# Mutating a minibinder against a Pseudonocardia TadE-like protein

Target, the TadE-like protein from Pseudonocardia: MTALERERGGAVSTQLALLWSGTLTLVLAGVQISLYAFASQMAMTAAEDGLRSGRYYGIESAAEAESTALRFLERSASRVLLEPRAEAVIQPDGSLDVTVSGSALTVLPLVDLAIARTARGAVERPAA

Starting minibinder: MEALIRAQERAIRKIERLYREIKEQSEREGRPSPATERLLANLRAALDILKAHVRAIEEQERNA

The two are predicted to dock like this:
Amino acid sequence: MTALERERGGAVSTQLALLWSGTLTLVLAGVQISLYAFASQMAMTAAEDGLRSGRYYGIESAAEAESTALRFLERSASRVLLEPRAEAVIQPDGSLDVTVSGSALTVLPLVDLAIARTARGAVERPAA
Amino acid sequence: MEALIRAQERAIRKIERLYREIKEQSEREGRPSPATERLLANLRAALDILKAHVRAIEEQERNA
């Protein structure tokens, strides 16, 4: 009892340092997950916004989709989705794929979290 | 122990800056999305935890 109490009293700051270091790590991991989830959602929303705008544009569907997605990202996610890129491709089956990519803002050292989200839909044409 | 305190204070400053930037961007757009509101709430919770821990560490060192 006495030796254990002395050991606990003398080692309390070490045990607390380990506990608080672990807590700091867990808190930062939680923040990192939250930033990743937000950036991923913003990328998907941008891809969907680009798809919606581009699918009615005929020959310029891909360029319009890319432009719309990038404008959304510049306004809404520029602090959290870094180096955003948008790429739209009209597939052989007539569908439009809009892919938005970038990196999530990090709070953990030496972590790089790449994001890529794709929205797909048919290209709409009047009368074919 | 001093390195731990400094690390937590750096994390607090970084998270406070991030919180402020996201909140200001949200206000420029008018209405925050649910995703934005969730992120801001999570950042606030993290800040509350870290600040409480800094106070606890400082109190423990004062009593040592």
């Amino acid at each position: 009892m006495t030796a254990l109490e002395r050991e606990r009293g003398g080692a309390v700051s070490t045990q607390l340092a380990l506990l608080w270091s672990g807590t700091l790590t867990l808190v930062l991991a939680g923040v990192q997950i939250s930033l990743y989830a937000f950036a991923s959602q913003m990328a998907m929303t941008a891809a969907e916004d680009g798809l919606r705008s581009g699918r009615y544009y005929g020959i310029e569907s891909a360029a319009e989709a890319e432009s719309t997605a990038l404008r959304f990202l510049e306004r809404s996610a520029s602090r959290v989705l870094l180096e955003p890129r948008a790429e739209a491709v009209i597939q052989p089956d007539g569908s439009l794929d809009v892919t938005v990519s970038g990196s999530a803002l990090t709070v953990l050292p030496l972590v790089d979290l790449a994001i890529a989200r794709t929205a797909r839909g048919a290209v709409e044409r009047p009368a074919a | 122990m001093e390195a731990l305190i400094r690390a937590q204070e750096r994390a607090i400053r970084k998270i406070e800056r991030l919180y402020r930037e996201i909140k200001e961007q949200s206000e420029r757009e008018g209405r925050p999305s649910p995703a934005t509101e969730r992120l801001l709430a999570n950042l606030r919770a993290a800040l509350d935890i870290l600040k409480a821990h800094v106070r606890a560490i400082e109190e423990q060192e004062r009593n040592a």

Every structure and outcome here reflects how a prediction model sees the interface, and none was measured in a lab.

## Round 1: N42M/A56Y

The double mutant is far inferior to the starting design by the score. In the binder's second helix, Asn42 hydrogen bonds to target Ser34, whereas Met42 only rests against Ser34 and Val31. Tyr56 meets target Trp20, as alanine does. The lost hydrogen bond is a plausible cost, but the two mutations are not tested separately.

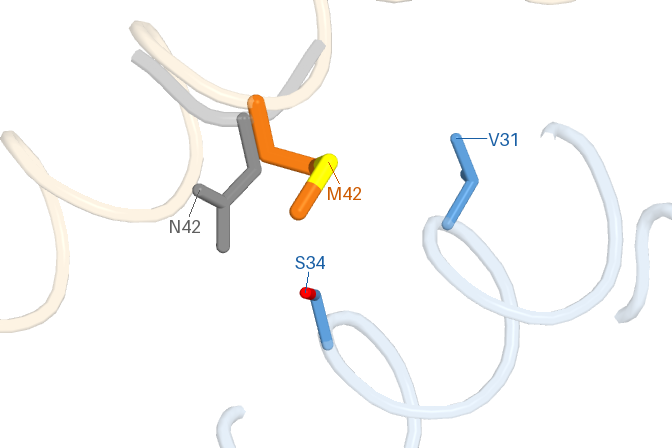
N42M beside target Val31 and Ser34, with the old side chain gray, the new one orange and target residues blue. The close-ups each come from a single predicted structure, whose polar contacts are dashed; the discussion ignores those that don't recur across predictions.

## Round 2: M1V

This variant is predicted to bind worse than the parent sequence. At the binder's N-terminus, Met1 lies against target Ser13 and Trp20, while valine finds no lasting contact. Its short, branched side chain probably lacks the reach.

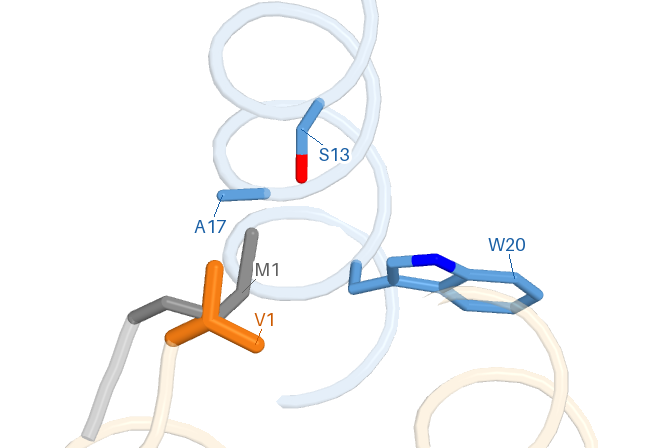
M1V with target Ser13, Ala17 and Trp20.

## Round 3: A56R

The score is essentially unchanged, so the parent sequence stays. Ala56 in helix 2 touches target Trp20, and arginine gives that up. This small contact appears dispensable, perhaps because several other binder residues also surround the ring.

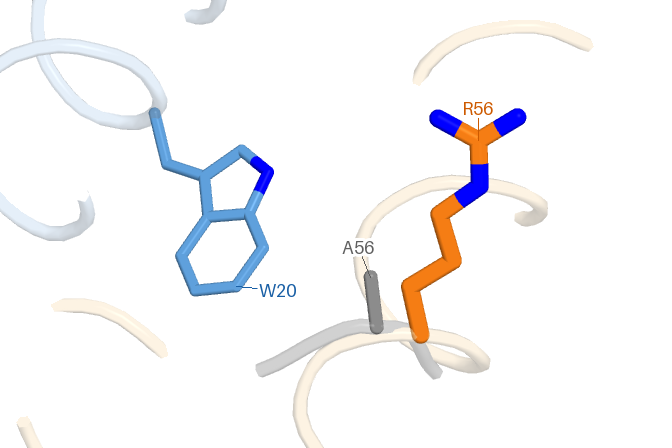
A56R near target Trp20.

## Round 4: K14L/L39F

Predicted binding is much worse. In helix 1, Leu14 still touches target Val107 but cannot make lysine's hydrogen bond to the Thr106 backbone. In helix 2, Phe39 meets the same target residues as leucine (Ser34, Leu35 and Phe38), and binder Ile22 gains contact with Phe38. Either the missing bond or an awkward fit of the larger ring could be responsible.

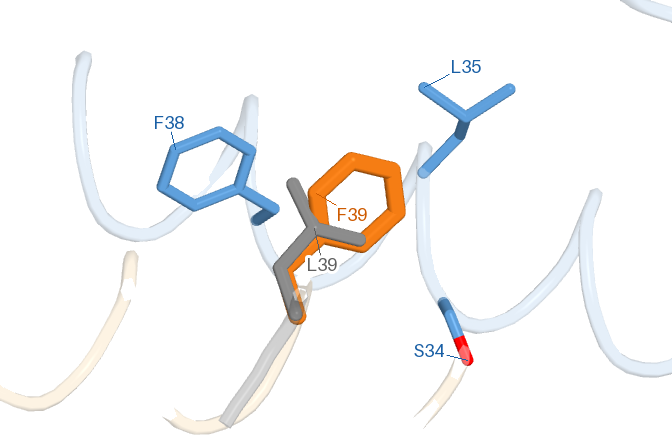
L39F among target Ser34, Leu35 and Phe38.

## Round 5: L43K

By the score, this single mutation is far inferior. Leu43 in helix 2 sits against target Val31, and with lysine there the binder can no longer be placed reliably. The likely reason is the cost of burying a charge against a nonpolar surface.

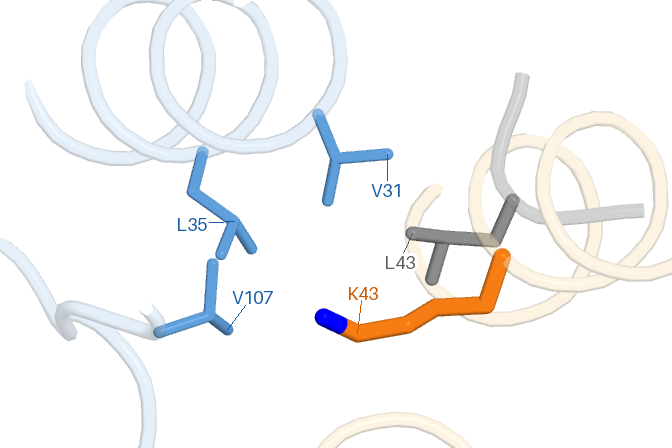
L43K with target Val31, Leu35 and Val107.

## Round 6: Q25E/L50Q

The pair comes out about level with the parent sequence and is not kept. In helix 1, Gln25 touches target Ser76 and hydrogen bonds to the Arg75 backbone; Glu25 instead forms a salt bridge with Arg79. In helix 2, Gln50 keeps leucine's contact with target Leu24 but loses Val27.

The binder also shifts. Its Gln8 gains hydrogen bonds to target Thr25 and the Ser21 backbone, and its Ala11 settles on Leu28. Meanwhile, binder Leu4, Leu18 and Ile22 part from target Trp20, Leu35 and Val80, respectively. The gains and losses may simply cancel.

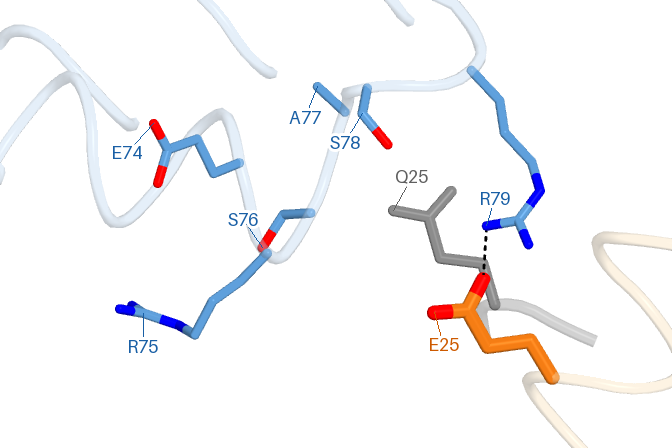
Q25E beside the target stretch from Glu74 to Arg79.

## Round 7: A35G

The glycine variant is expected to bind worse. Ala35 in helix 2 fits against target Phe38 and Gln41, while glycine only grazes Phe38. Removing the methyl group costs packing, and glycine's flexibility may also weaken the helix.

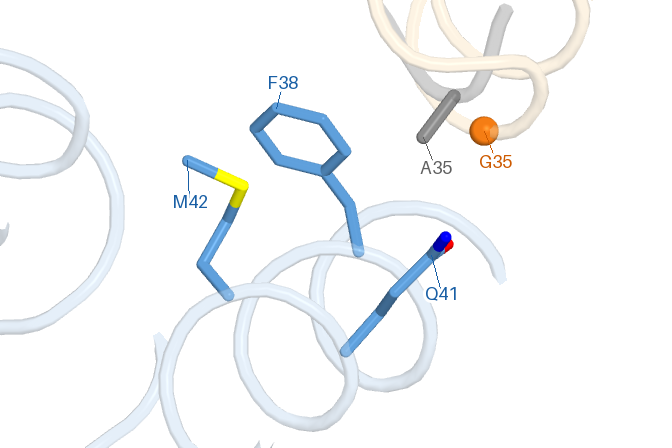
A35G with target Phe38, Gln41 and Met42.

## Round 8: L39M/I57V

These two helix 2 mutations give a design that is inferior by the score. Both keep their target partners: Ser34, Leu35 and Phe38 for Met39, and Trp20 for Val57. However, binder Leu43 loses touch with target Val31. Even conservative swaps seem able to disturb the fit, though neither can be blamed individually.

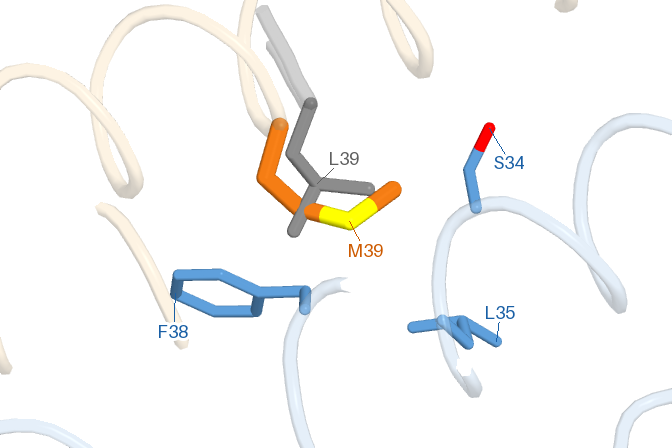
L39M against target Ser34, Leu35 and Phe38.

## Round 9: A35Y/L43I

Modelled binding is far worse. In the parent sequence, Ala35 contacts target Phe38 and Gln41, and Leu43 contacts Val31. The mutant has no trustworthy docked arrangement, so its contacts cannot be read. Tyrosine may be too large for alanine's space, or isoleucine's branching may fit poorly.

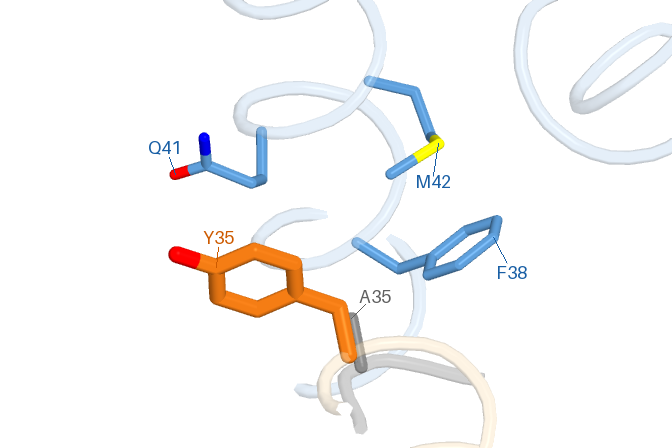
A35Y with target Phe38, Gln41 and Met42.

## Round 10: A11Y/E37V

This combination is predicted to bind better and becomes the parent sequence. Ala11 in helix 1 hardly reaches target Leu24 and Leu28, whereas Tyr11 lies against Leu28. Position 37 in helix 2 makes no consistent target contact as either glutamate or valine. A ring filling spare room over a hydrophobic patch is the natural explanation, but an indirect contribution from Val37 cannot be excluded.

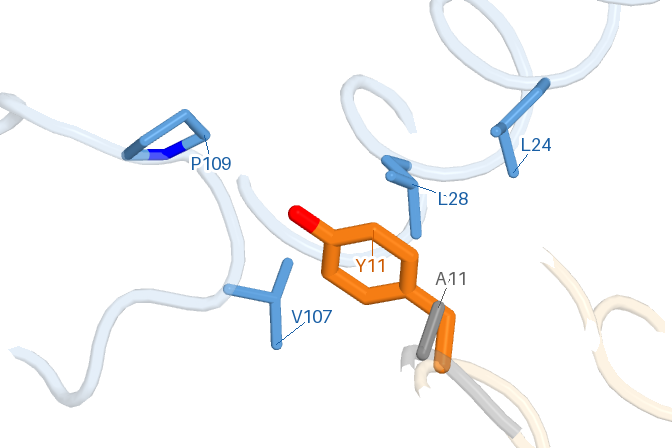
A11Y with target Leu24, Leu28, Val107 and Pro109.

## Round 11: I57F

The result is comparable to the new parent sequence, and Ile57 stays. Both side chains lean on target Trp20, and binder Leu4 picks up contact with target Ser21. An aromatic partner for the tryptophan apparently offers little over isoleucine.

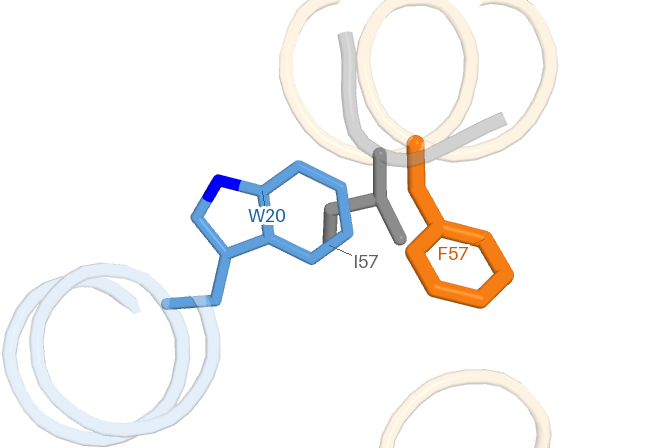
I57F next to target Trp20.

## Round 12: M1E/E29K

The score marks this pair as far inferior. Glu1 loses methionine's contact with target Ser13. At the other end of helix 1, Lys29 keeps a hydrogen bond to target Ser76 but lacks glutamate's packing and backbone bond there. Lysine also brings positive charge near target Arg75, so both mutations could contribute.

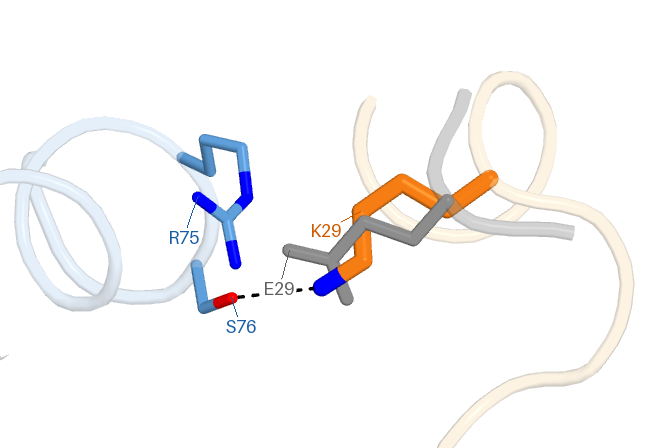
E29K beside target Arg75 and Ser76.

## Round 13: H53S

Serine is superior by the score and is carried forward. His53 in helix 2 touches target Trp20 and Thr23, while Ser53 touches only Trp20. Elsewhere, binder Leu4 gains contact with target Ser21, and binder Leu50 with Leu24. The smaller side chain may let both helices seat more closely.

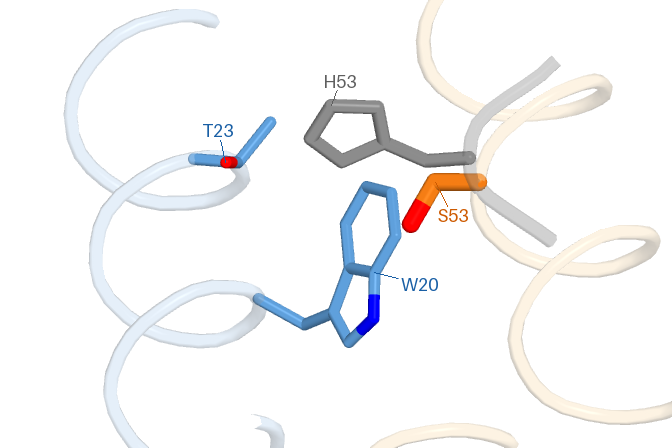
H53S with target Trp20 and Thr23.

## Round 14: A64E

Predicted binding hardly moves, and the mutation is dropped. The binder's C-terminal residue has no stable target contact in either form, which probably explains why a charge is tolerated.

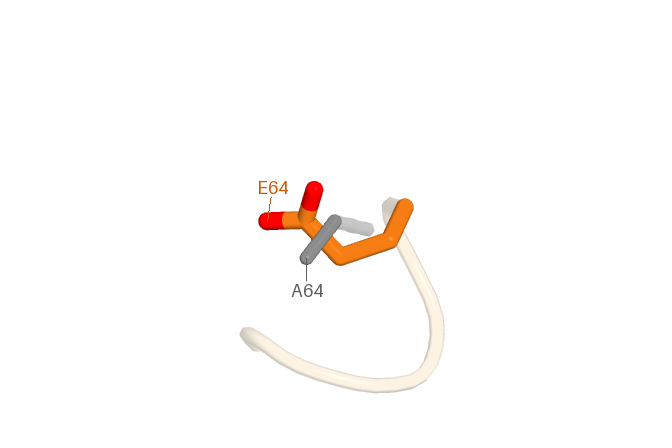
A64E, with no target residue close enough to draw.

## Round 15: A7E

This variant roughly ties with the parent sequence and is not adopted. Alanine and glutamate at this helix 1 position both just brush target Leu24. Binder Tyr11 gains contact with Leu24 while binder Leu4 loses Ser21, suggesting a minor rearrangement without net benefit.

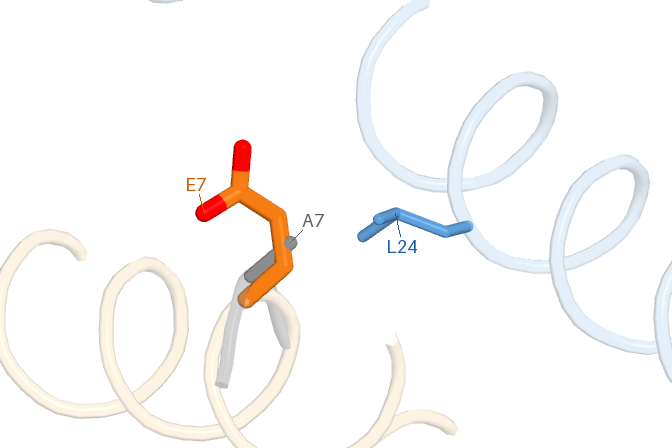
A7E near target Leu24.

## Round 16: E29Y

The score shows no real difference, so Glu29 remains. Tyrosine preserves the packing against target Arg75 but loses the hydrogen bond to Ser76. In possible compensation, binder Gln25 bonds to the target Glu74 backbone and binder Gln60 meets Trp20. A negative charge at position 29 does not appear essential.

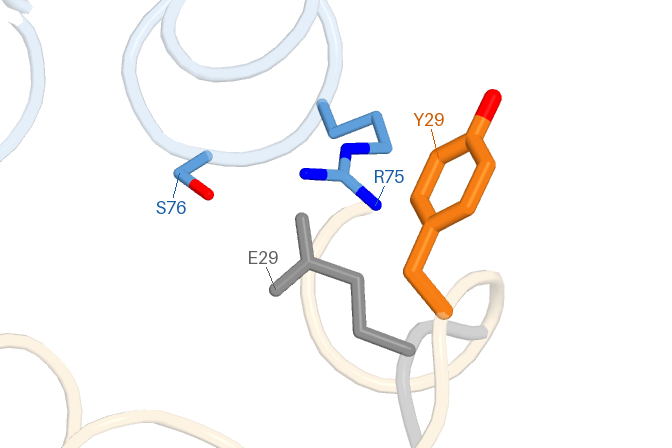
E29Y beside target Arg75 and Ser76.

## Round 17: M1A/E21Q

Together, these mutations are predicted to worsen binding. Met1 now lies against target Leu16 and Ala17, and alanine holds neither. In helix 1, Gln21 touches target Arg79 as glutamate does, but without the complementary charge. Binder Leu4 also loses target Ser21. The result agrees with the other Met1 replacements, although E21Q may share the cost.

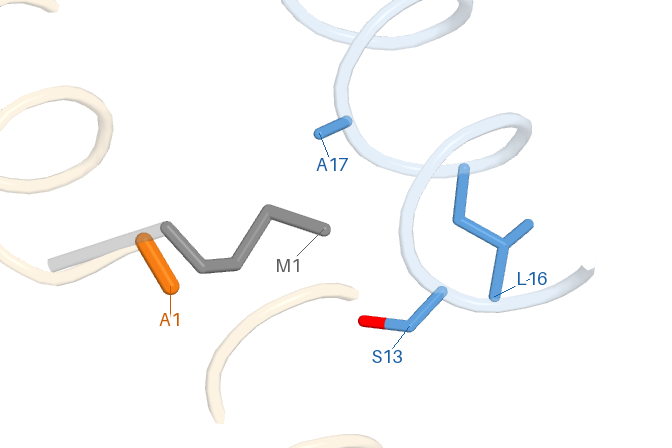
M1A with target Ser13, Leu16 and Ala17.

## The final design

The best design carries A11Y/E37V/H53S. It is far superior to the start by the score, and its interface is predicted with confidence.

Final sequence: MEALIRAQERYIRKIERLYREIKEQSEREGRPSPATVRLLANLRAALDILKASVRAIEEQERNA

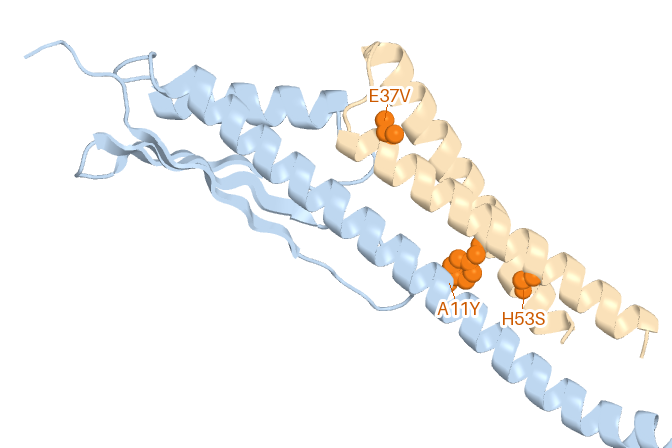
The whole final complex, with the target pale blue, the binder pale orange and the side chains that differ from the start as orange spheres.

## What this target wants from a binder

The predictions favor two helices covering the target's largely hydrophobic stretch from Leu16 to Phe38. On helix 2, that means small Ala35 against target Phe38, with leucines at 39 and 43 against Leu35 and Val31. Binder Ile49 and Leu50 cover target Val27. Beside target Trp20, serine is preferred to histidine at 53, while either isoleucine or phenylalanine serves at 57.

Ahead of helix 1, the predictions favor long, nonpolar Met1. Tyrosine looks useful at 11, where it finally covers target Leu28 and hydrogen bonds to the Val107 backbone, though it is only tested alongside E37V. Polar contacts complete the interface: binder Asn42 bonds to target Ser34, and binder Glu21, Gln25 and Glu29 face Arg79, Arg75 and Ser76.

The clearest things to avoid are lysine at 43, glycine at 35 and shortening Met1. Paired mutations also cast doubt on a bulky residue at 35, lysine at 29, and replacing Leu39 or Asn42. Positions 7, 56 and 64 each accept the charged residue tried, with no predicted gain in binding.